User: The target is bacterial holo-[acyl-carrier-protein] synthase.

Target sequence: MIKGIGVDIVEISRIKEAVSRYGDRFLKRVFTQKELSYCQAHKAIRFPELAVRFAAKEAYAKANGTGITATLSWKHIEIVNDKAGKPHIYINGKKKPKIHVSLSHERNTAIAFVVME

Starting binder: MTFEELKEELRKEILKAIERGADLFVLFAITRRFFRRNAGRFTFTRRDKYDIKFEVLSLWLKSDN

Modelled complex:
């Protein structure tokens, strides 16, 4: 049974602009160290990968639909790729096998789709 | 009510939430609710919603919460 669906689209250029303007204030407040390590290769930010993770956190929030709580942080919605390259969602460090995520990007567009069982 | 007046209402709500220590998760939830509540009174373009969402992000990033 599907309990929630969420989708989000973000312009990669908006993520670039946020990084340019706010640097570590944006990066470290929004993303986990594991996410940042994955999105930084050859001393450069892989902006499409950063953008899809931003979109995935919002897609999760839409799919979850729980409203406003003080106990869940945006940063604690974590997207981690396995060795095969498949993305998985972790909440507060715990893998959520009933929550599925798909990521895609092309040109300046990043999209994330979340399904909760 | 004008588009600018609606945006100012949201800005005030966001700033109050930031003052209470709200995280970005909460701020974006407030923003989505605001769009839903006002959908019958004003048509927000996709660009408007997108610009407003990133303005909310900017307000949060400027805070030290």
């Amino acid at each position: 049974m599907i309990k929630g669906i969420g989708v989000d689209i973000v312009e990669i250029s908006r993520i670039k602009e946020a990084v340019s303007r706010y640097g570590d204030r944006f990066l470290k407040r929004v993303f986990t160290q594991k996410e940042l390590s994955y999105c930084q290769a050859h001393k450069a930010i892989r902006f499409p990968e950063l953008a899809v993770r931003f979109a995935a956190k919002e897609a999760y929030a839409k799919a979850n639909g729980t409203g406003i709580t003080a106990t869940l942080s945006w940063k604690h919605i974590e997207i981690v790729n396995d060795k095969a390259g498949k993305p998985h969602i972790y909440i507060n460090g715990k893998k959520k096998p009933k929550i599925h995520v798909s990521l895609s990007h092309e040109r300046n567009t990043a999209i994330a789709f979340v399904v909760m069982e | 009510m004008t588009f600018e007046e609606l945006k100012e209402e949201l800005r005030k709500e966001i700033l109050k939430a930031i003052e209470r220590g709200a995280d970005l998760f909460v701020l974006f939830a407030i923003t989505r609710r605001f769009f839903r509540r006002n959908a019958g009174r004003f048509t927000f373009t996709r660009r408007d919603k997108y610009d407003i969402k990133f303005e909310v992000l900017s307000l949060w990033l400027k805070s030290d919460n």

Model: All structures and binding changes here are computed by a prediction model, not measured in the lab.

User: What does F28L do to the binder?

Model: F28L is predicted to impair binding. In helix 2, the binder's F28 rests against target F54, E58 and W74. Leucine keeps the last two but no longer reaches target F54, suggesting that it is too small for this space. The starting binder remains the reference.

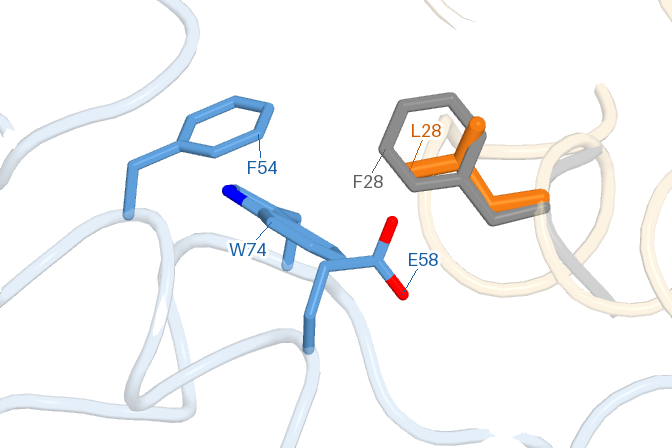
F28L beside target F54, E58 and W74, with the old side chain gray, the new one orange and target residues blue. Each close-up shows one of several predicted models, with close polar atoms joined by dashes; some don't hold up in repeat predictions, and the text doesn't count them.

User: What about R47E?

Model: R47E is predicted to be tolerated, with no clear gain, so it is not kept. In helix 3, R47 sits near the target's positive R14. Glutamate forms a salt bridge there but lies close to target E11, so one repulsion may simply replace another.

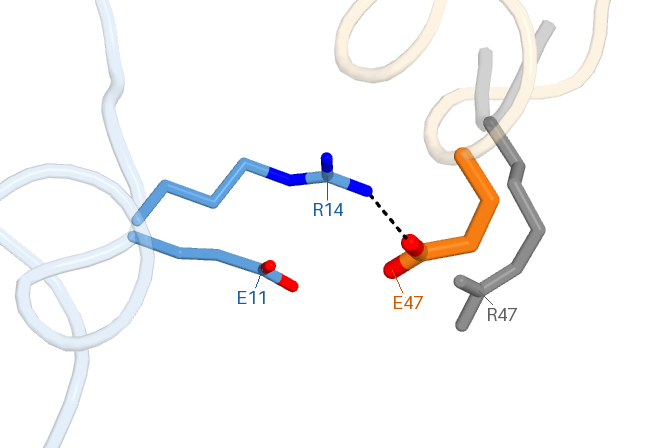
R47E with target E11 and R14.

User: And D64S?

Model: D64S is level with the reference by the score and is set aside. Either residue in this loop only grazes target R25. Backbone hydrogen bonds from binder S63 and N65 to target R29 disappear at little apparent cost.

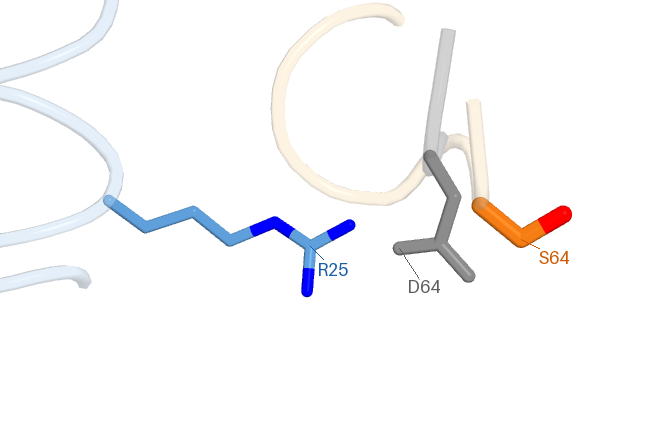
D64S near target R25.

User: How does the binder's F54I fare?

Model: F54I is predicted to be severely damaging. The helix 3 phenylalanine nestles among target V10, R14, I15 and F54, whereas isoleucine meets only R14. The shorter, branched side chain probably leaves this largely hydrophobic site underfilled.

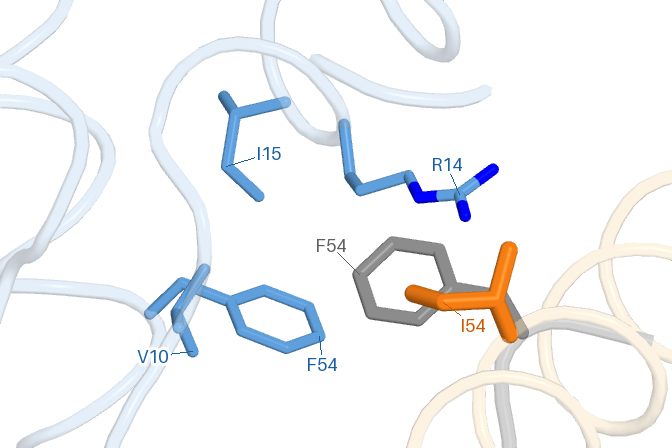
F54I among target V10, R14, I15 and F54.

User: What happens with D64E?

Model: D64E is expected to leave binding about the same, and the reference stands. The longer acid still only brushes target R25, and binder S63 loses its backbone hydrogen bond to that residue. Position 64 appears peripheral.

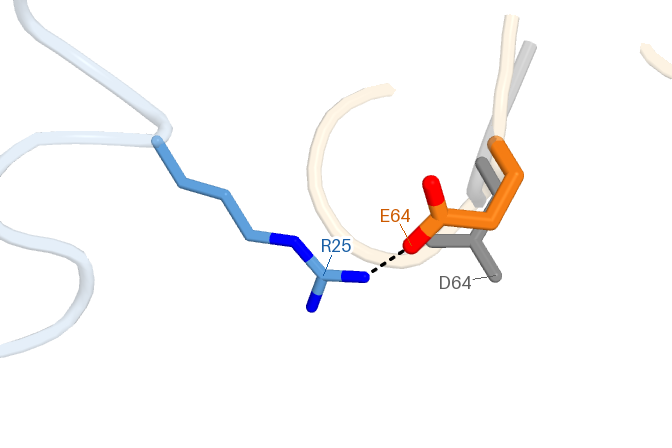
D64E near target R25.

User: And F28W?

Model: The F28W design is expected to be a much weaker binder. Tryptophan retains the contacts with target F54, E58 and W74, but binder D23 loses hold of target S73, and binder K53 no longer lies against E58. The larger ring may displace its neighbours.

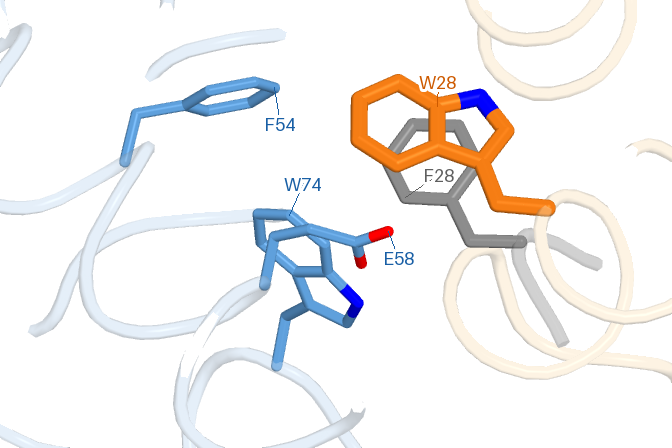
F28W with target F54, E58 and W74.

User: What does the binder's K62L do?

Model: K62L is inferior by the score. Lysine skims target Y22 and R25, while leucine settles against Y22, and binder N65 loses its backbone hydrogen bond to target R29. That bond also vanishes harmlessly with D64S, so the contacts do not explain the decline.

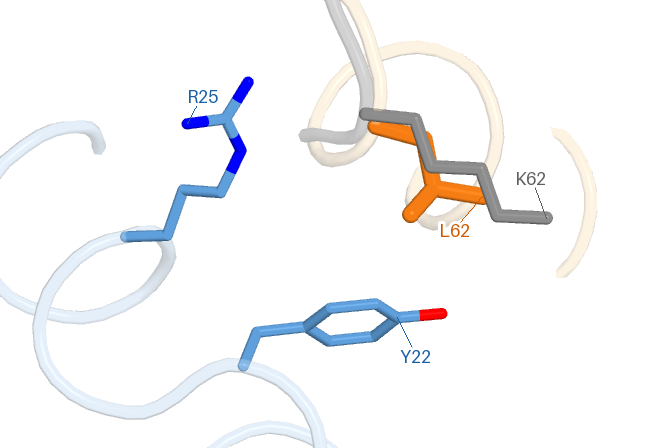
K62L beside target Y22 and R25.

User: How about R32S?

Model: R32S is predicted to be damaging. From helix 2, arginine makes a salt bridge with target E58 and leans on target K62. Serine, short and uncharged, makes no lasting contact, and the lost charge pair is a likely cause.

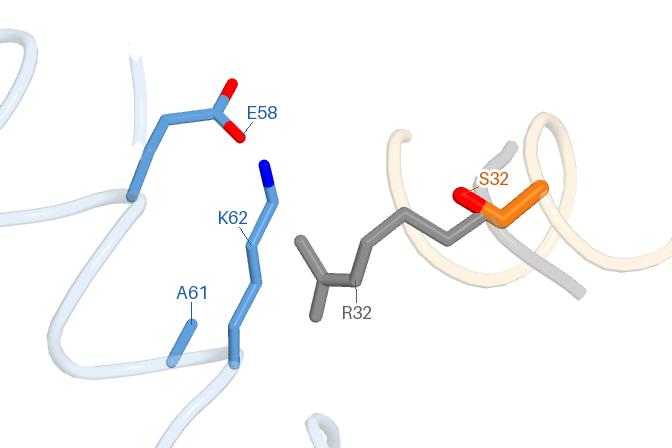
R32S with target E58, A61 and K62.

User: And F25L?

Model: F25L is predicted to improve binding, and this design becomes the reference. Both side chains sit against target L72, W74 and I77, but leucine exchanges A61 for I68. Its shape may suit this hydrophobic patch better, even though binder D23 loses a hydrogen bond to target S73.

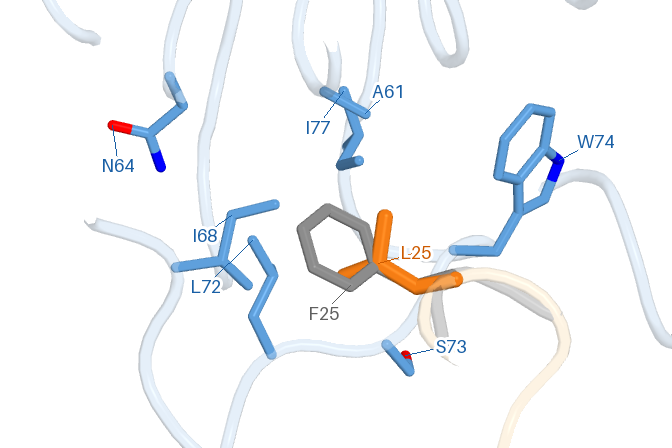
F25L among target A61, I68, L72, W74 and I77.

User: What comes of Y50F/S58L/D64G?

Model: Y50F/S58L/D64G is inferior to the new reference by the score. In that reference, binder Y50 hydrogen bonds to the backbone of target I9 and touches I9, V10 and R14. Phenylalanine merely touches I9. L58 stays against target Y22 without serine's hydrogen bond, and G64 remains marginal. Either lost hydroxyl could matter, but the effects cannot be separated.

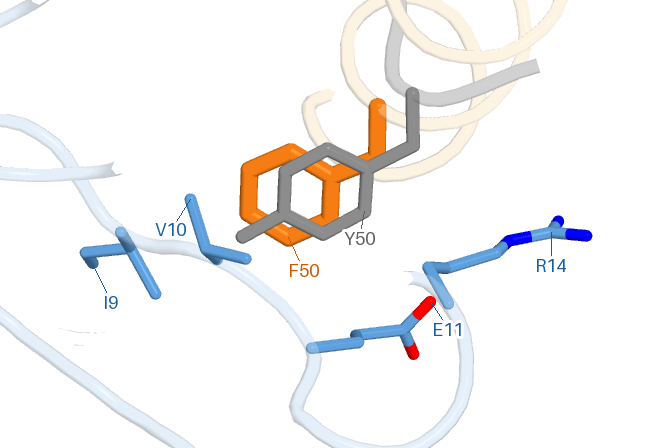
Y50F with target I9, V10, E11 and R14.

User: And Y50P/S58F/S63D?

Model: Y50P/S58F/S63D is predicted to impair binding greatly. The original residues hydrogen bond to target I9, Y22, R25 and R29, but the mutant cannot be placed reliably, so its contacts are unknown. Proline may disrupt helix 3, though the other mutations could also contribute.

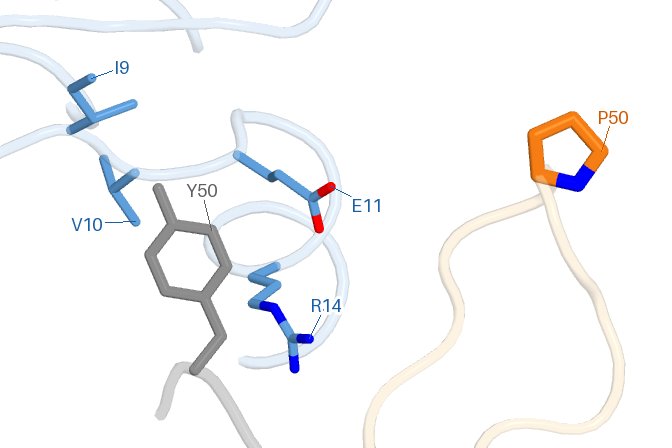
Y50P, laid onto the reference's pose, with target I9, V10, E11 and R14.

User: How does D23R/Y50L/F54W compare?

Model: D23R/Y50L/F54W is far inferior by the score. Binder loop residue 23 switches from target S73 and W74 to the backbone of A70 and T71. L50 loses the hydrogen bond to target I9, and W54 keeps target R14, I15 and F54 but misses V10. A looser hold on the strand carrying I9 and V10 may contribute, though no mutation is isolated.

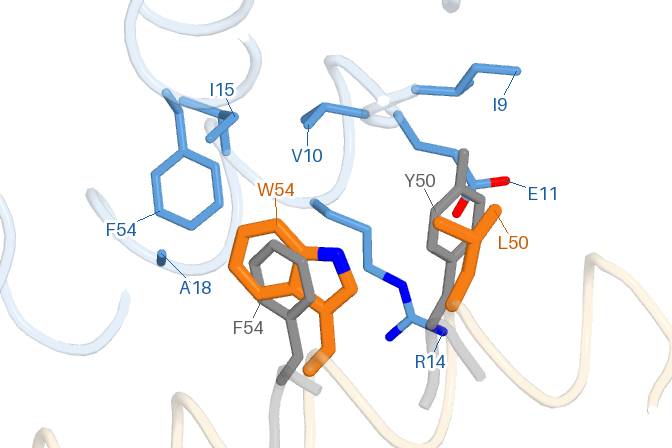
F54W and Y50L with target I9, V10, R14, I15 and F54.

User: What about L57V/K62Q/S63D?

Model: L57V/K62Q/S63D is expected to give a much weaker binder. In helix 3, L57 spans target F26 and F54, while valine reaches only F26. Q62 stays at the fringe, and D63 keeps a backbone hydrogen bond to target R29 but not R25. Reduced hydrophobic contact is one plausible cause among these changes.

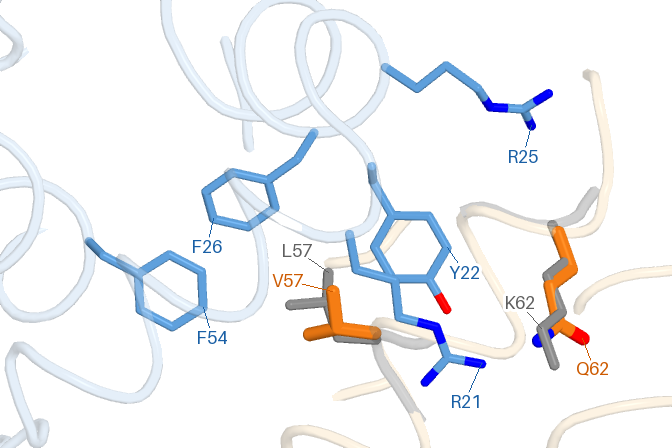
L57V and K62Q with target R21, Y22, R25, F26 and F54.

User: And R46F/Y50Q/K62D?

Model: R46F/Y50Q/K62D is predicted to be advantageous and joins F25L in the reference. Where R46 hardly reaches target I9, phenylalanine lies against I9 and E11. Q50 gives up some of tyrosine's packing but hydrogen bonds to the backbone of E11 as well as I9. D62 replaces a loosely engaged lysine, forming a salt bridge with target R21 and a hydrogen bond to Y22. Each could help, but none can be credited alone.

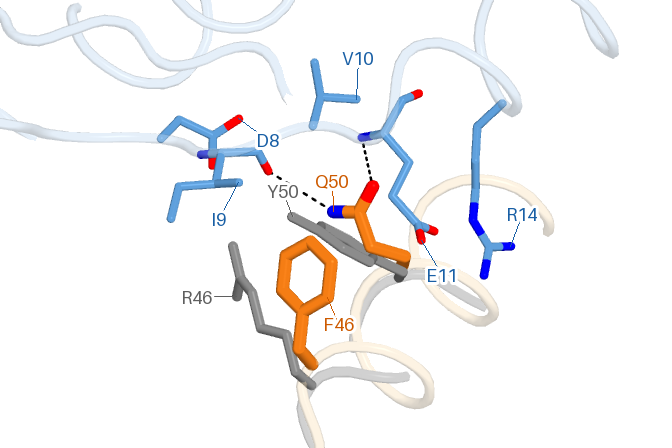
Y50Q and R46F with target D8, I9, V10, E11 and R14.

User: What does L24I/L25W/K53Y do?

Model: L24I/L25W/K53Y is predicted to impair binding. I24 still touches target W74, and W25 adds target Y60 and A61 to leucine's contacts. However, tyrosine forfeits the salt bridges from binder K53 to target D8 and E58. That loss may outweigh the added contacts, or tryptophan may itself fit poorly.

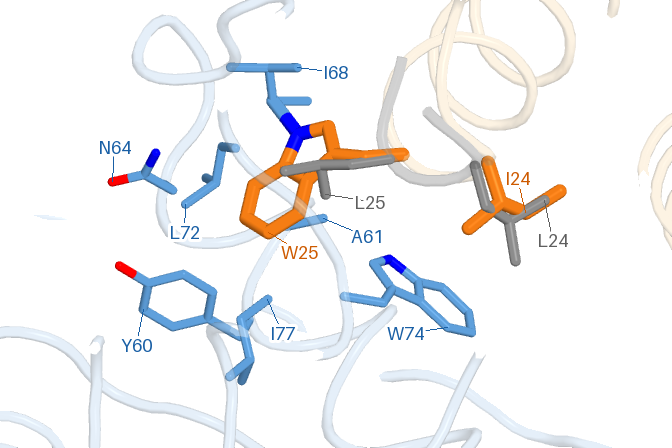
L25W and L24I with target Y60, A61, I68, L72, W74 and I77.

User: How about D23S/L25M/L61N?

Model: D23S/L25M/L61N is predicted to be highly damaging. Serine loses aspartate's contact with target S73 and its hydrogen bond to the W74 backbone. M25 trades target I68 for A61. In helix 3, N61 keeps target Y22 but no longer rests on F26 or R29. The interface seems to loosen at both ends, with each mutation's share unknown.

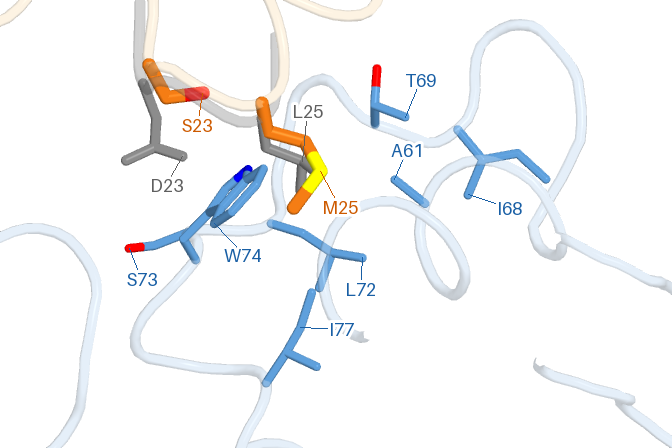
L25M and D23S with target A61, I68, L72, S73, W74 and I77.

User: And R32F/F46V/S58G?

Model: By the score, R32F/F46V/S58G is far inferior. F32 loses the salt bridge to target E58, V46 loses target I9 and E11, and neither finds another stable partner. Glycine removes serine's hydrogen bond to target Y22, and binder D62 also lets go of Y22. These losses probably add up.

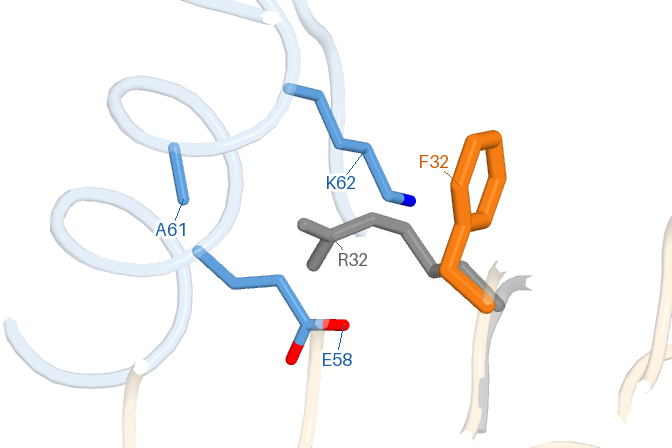
R32F with target E58, A61 and K62.

User: What happens with Q50T?

Model: Q50T is expected to make a weaker binder. Glutamine hydrogen bonds to the backbone of target I9 and E11 and lies along R14, while threonine only grazes E11 and R14. It is polar but probably too short to reach the strand's backbone.

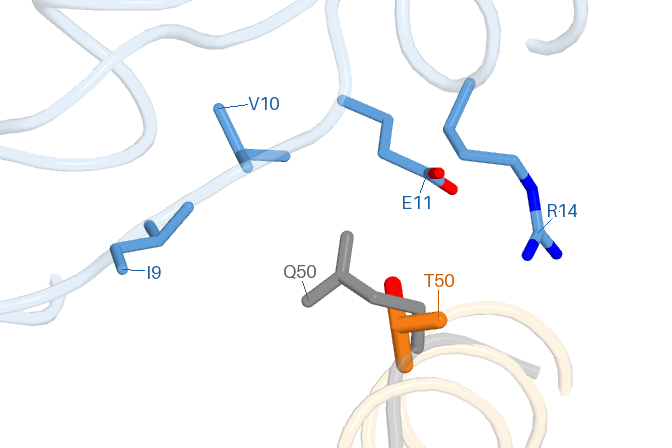
Q50T with target I9, V10, E11 and R14.

User: And Q50N?

Model: Q50N is predicted to be damaging. Asparagine hydrogen bonds to target E11 but loses glutamine's bonds to the target backbone and its contact with R14. It carries the same amide on a shorter chain, which suggests that reach matters.

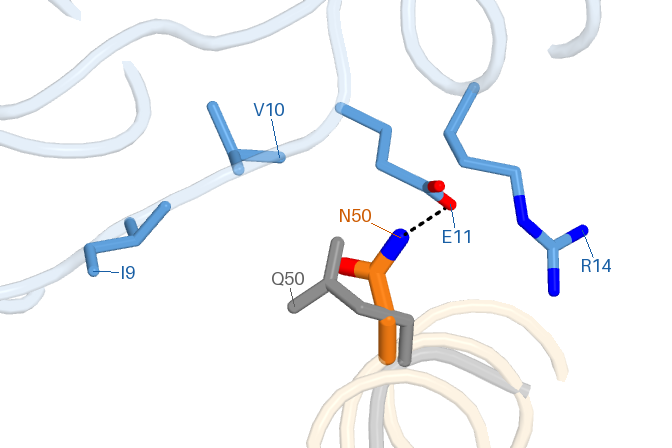
Q50N with target I9, V10, E11 and R14.

User: Which design is best overall?

Model: The F25L/R46F/Y50Q/K62D design is expected to be a much stronger binder than the starting one, and its interface is predicted with confidence.

Final sequence: MTFEELKEELRKEILKAIERGADLLVLFAITRRFFRRNAGRFTFTFRDKQDIKFEVLSLWLDSDN

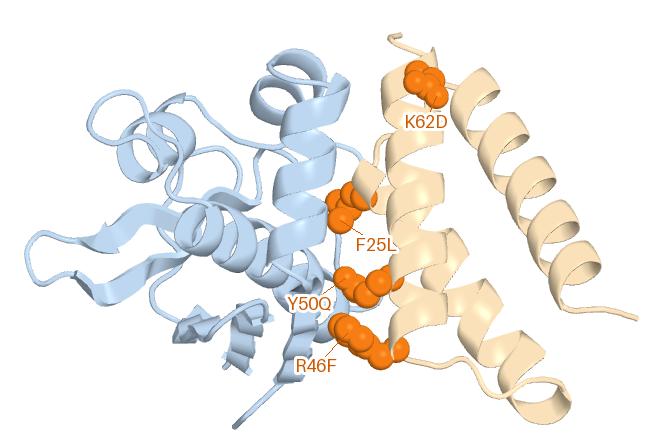
The final complex, with the target pale blue, the binder pale orange and the side chains changed from the start as orange spheres.

User: What does this target want from a binder?

Model: The predictions favor closely fitted hydrophobic side chains on helices 2 and 3. Single mutations support leucine at binder position 25 against target I68, L72, W74 and I77, phenylalanine at 28 between target F54 and W74, and phenylalanine at 54 against target V10, I15 and F54. Binder L57 and L61 cover target F26, although their support comes only from combined mutations.

Around that core, they favor arginine at 32 for target E58 and a side chain at 50 long enough to hydrogen bond to the target strand's backbone, as glutamine does. Combined mutations also point, less firmly, to binder D23 by target W74, F46 over target I9 and E11, K53 between target D8 and E58, and S58 and D62 by target Y22, with D62 also pairing with R21.

They disfavor shrinking or enlarging the binder's F28, shortening its F54 or Q50, and removing the positive charge at 32 or, probably, 53. The single mutations at 47 and 64 make little predicted difference.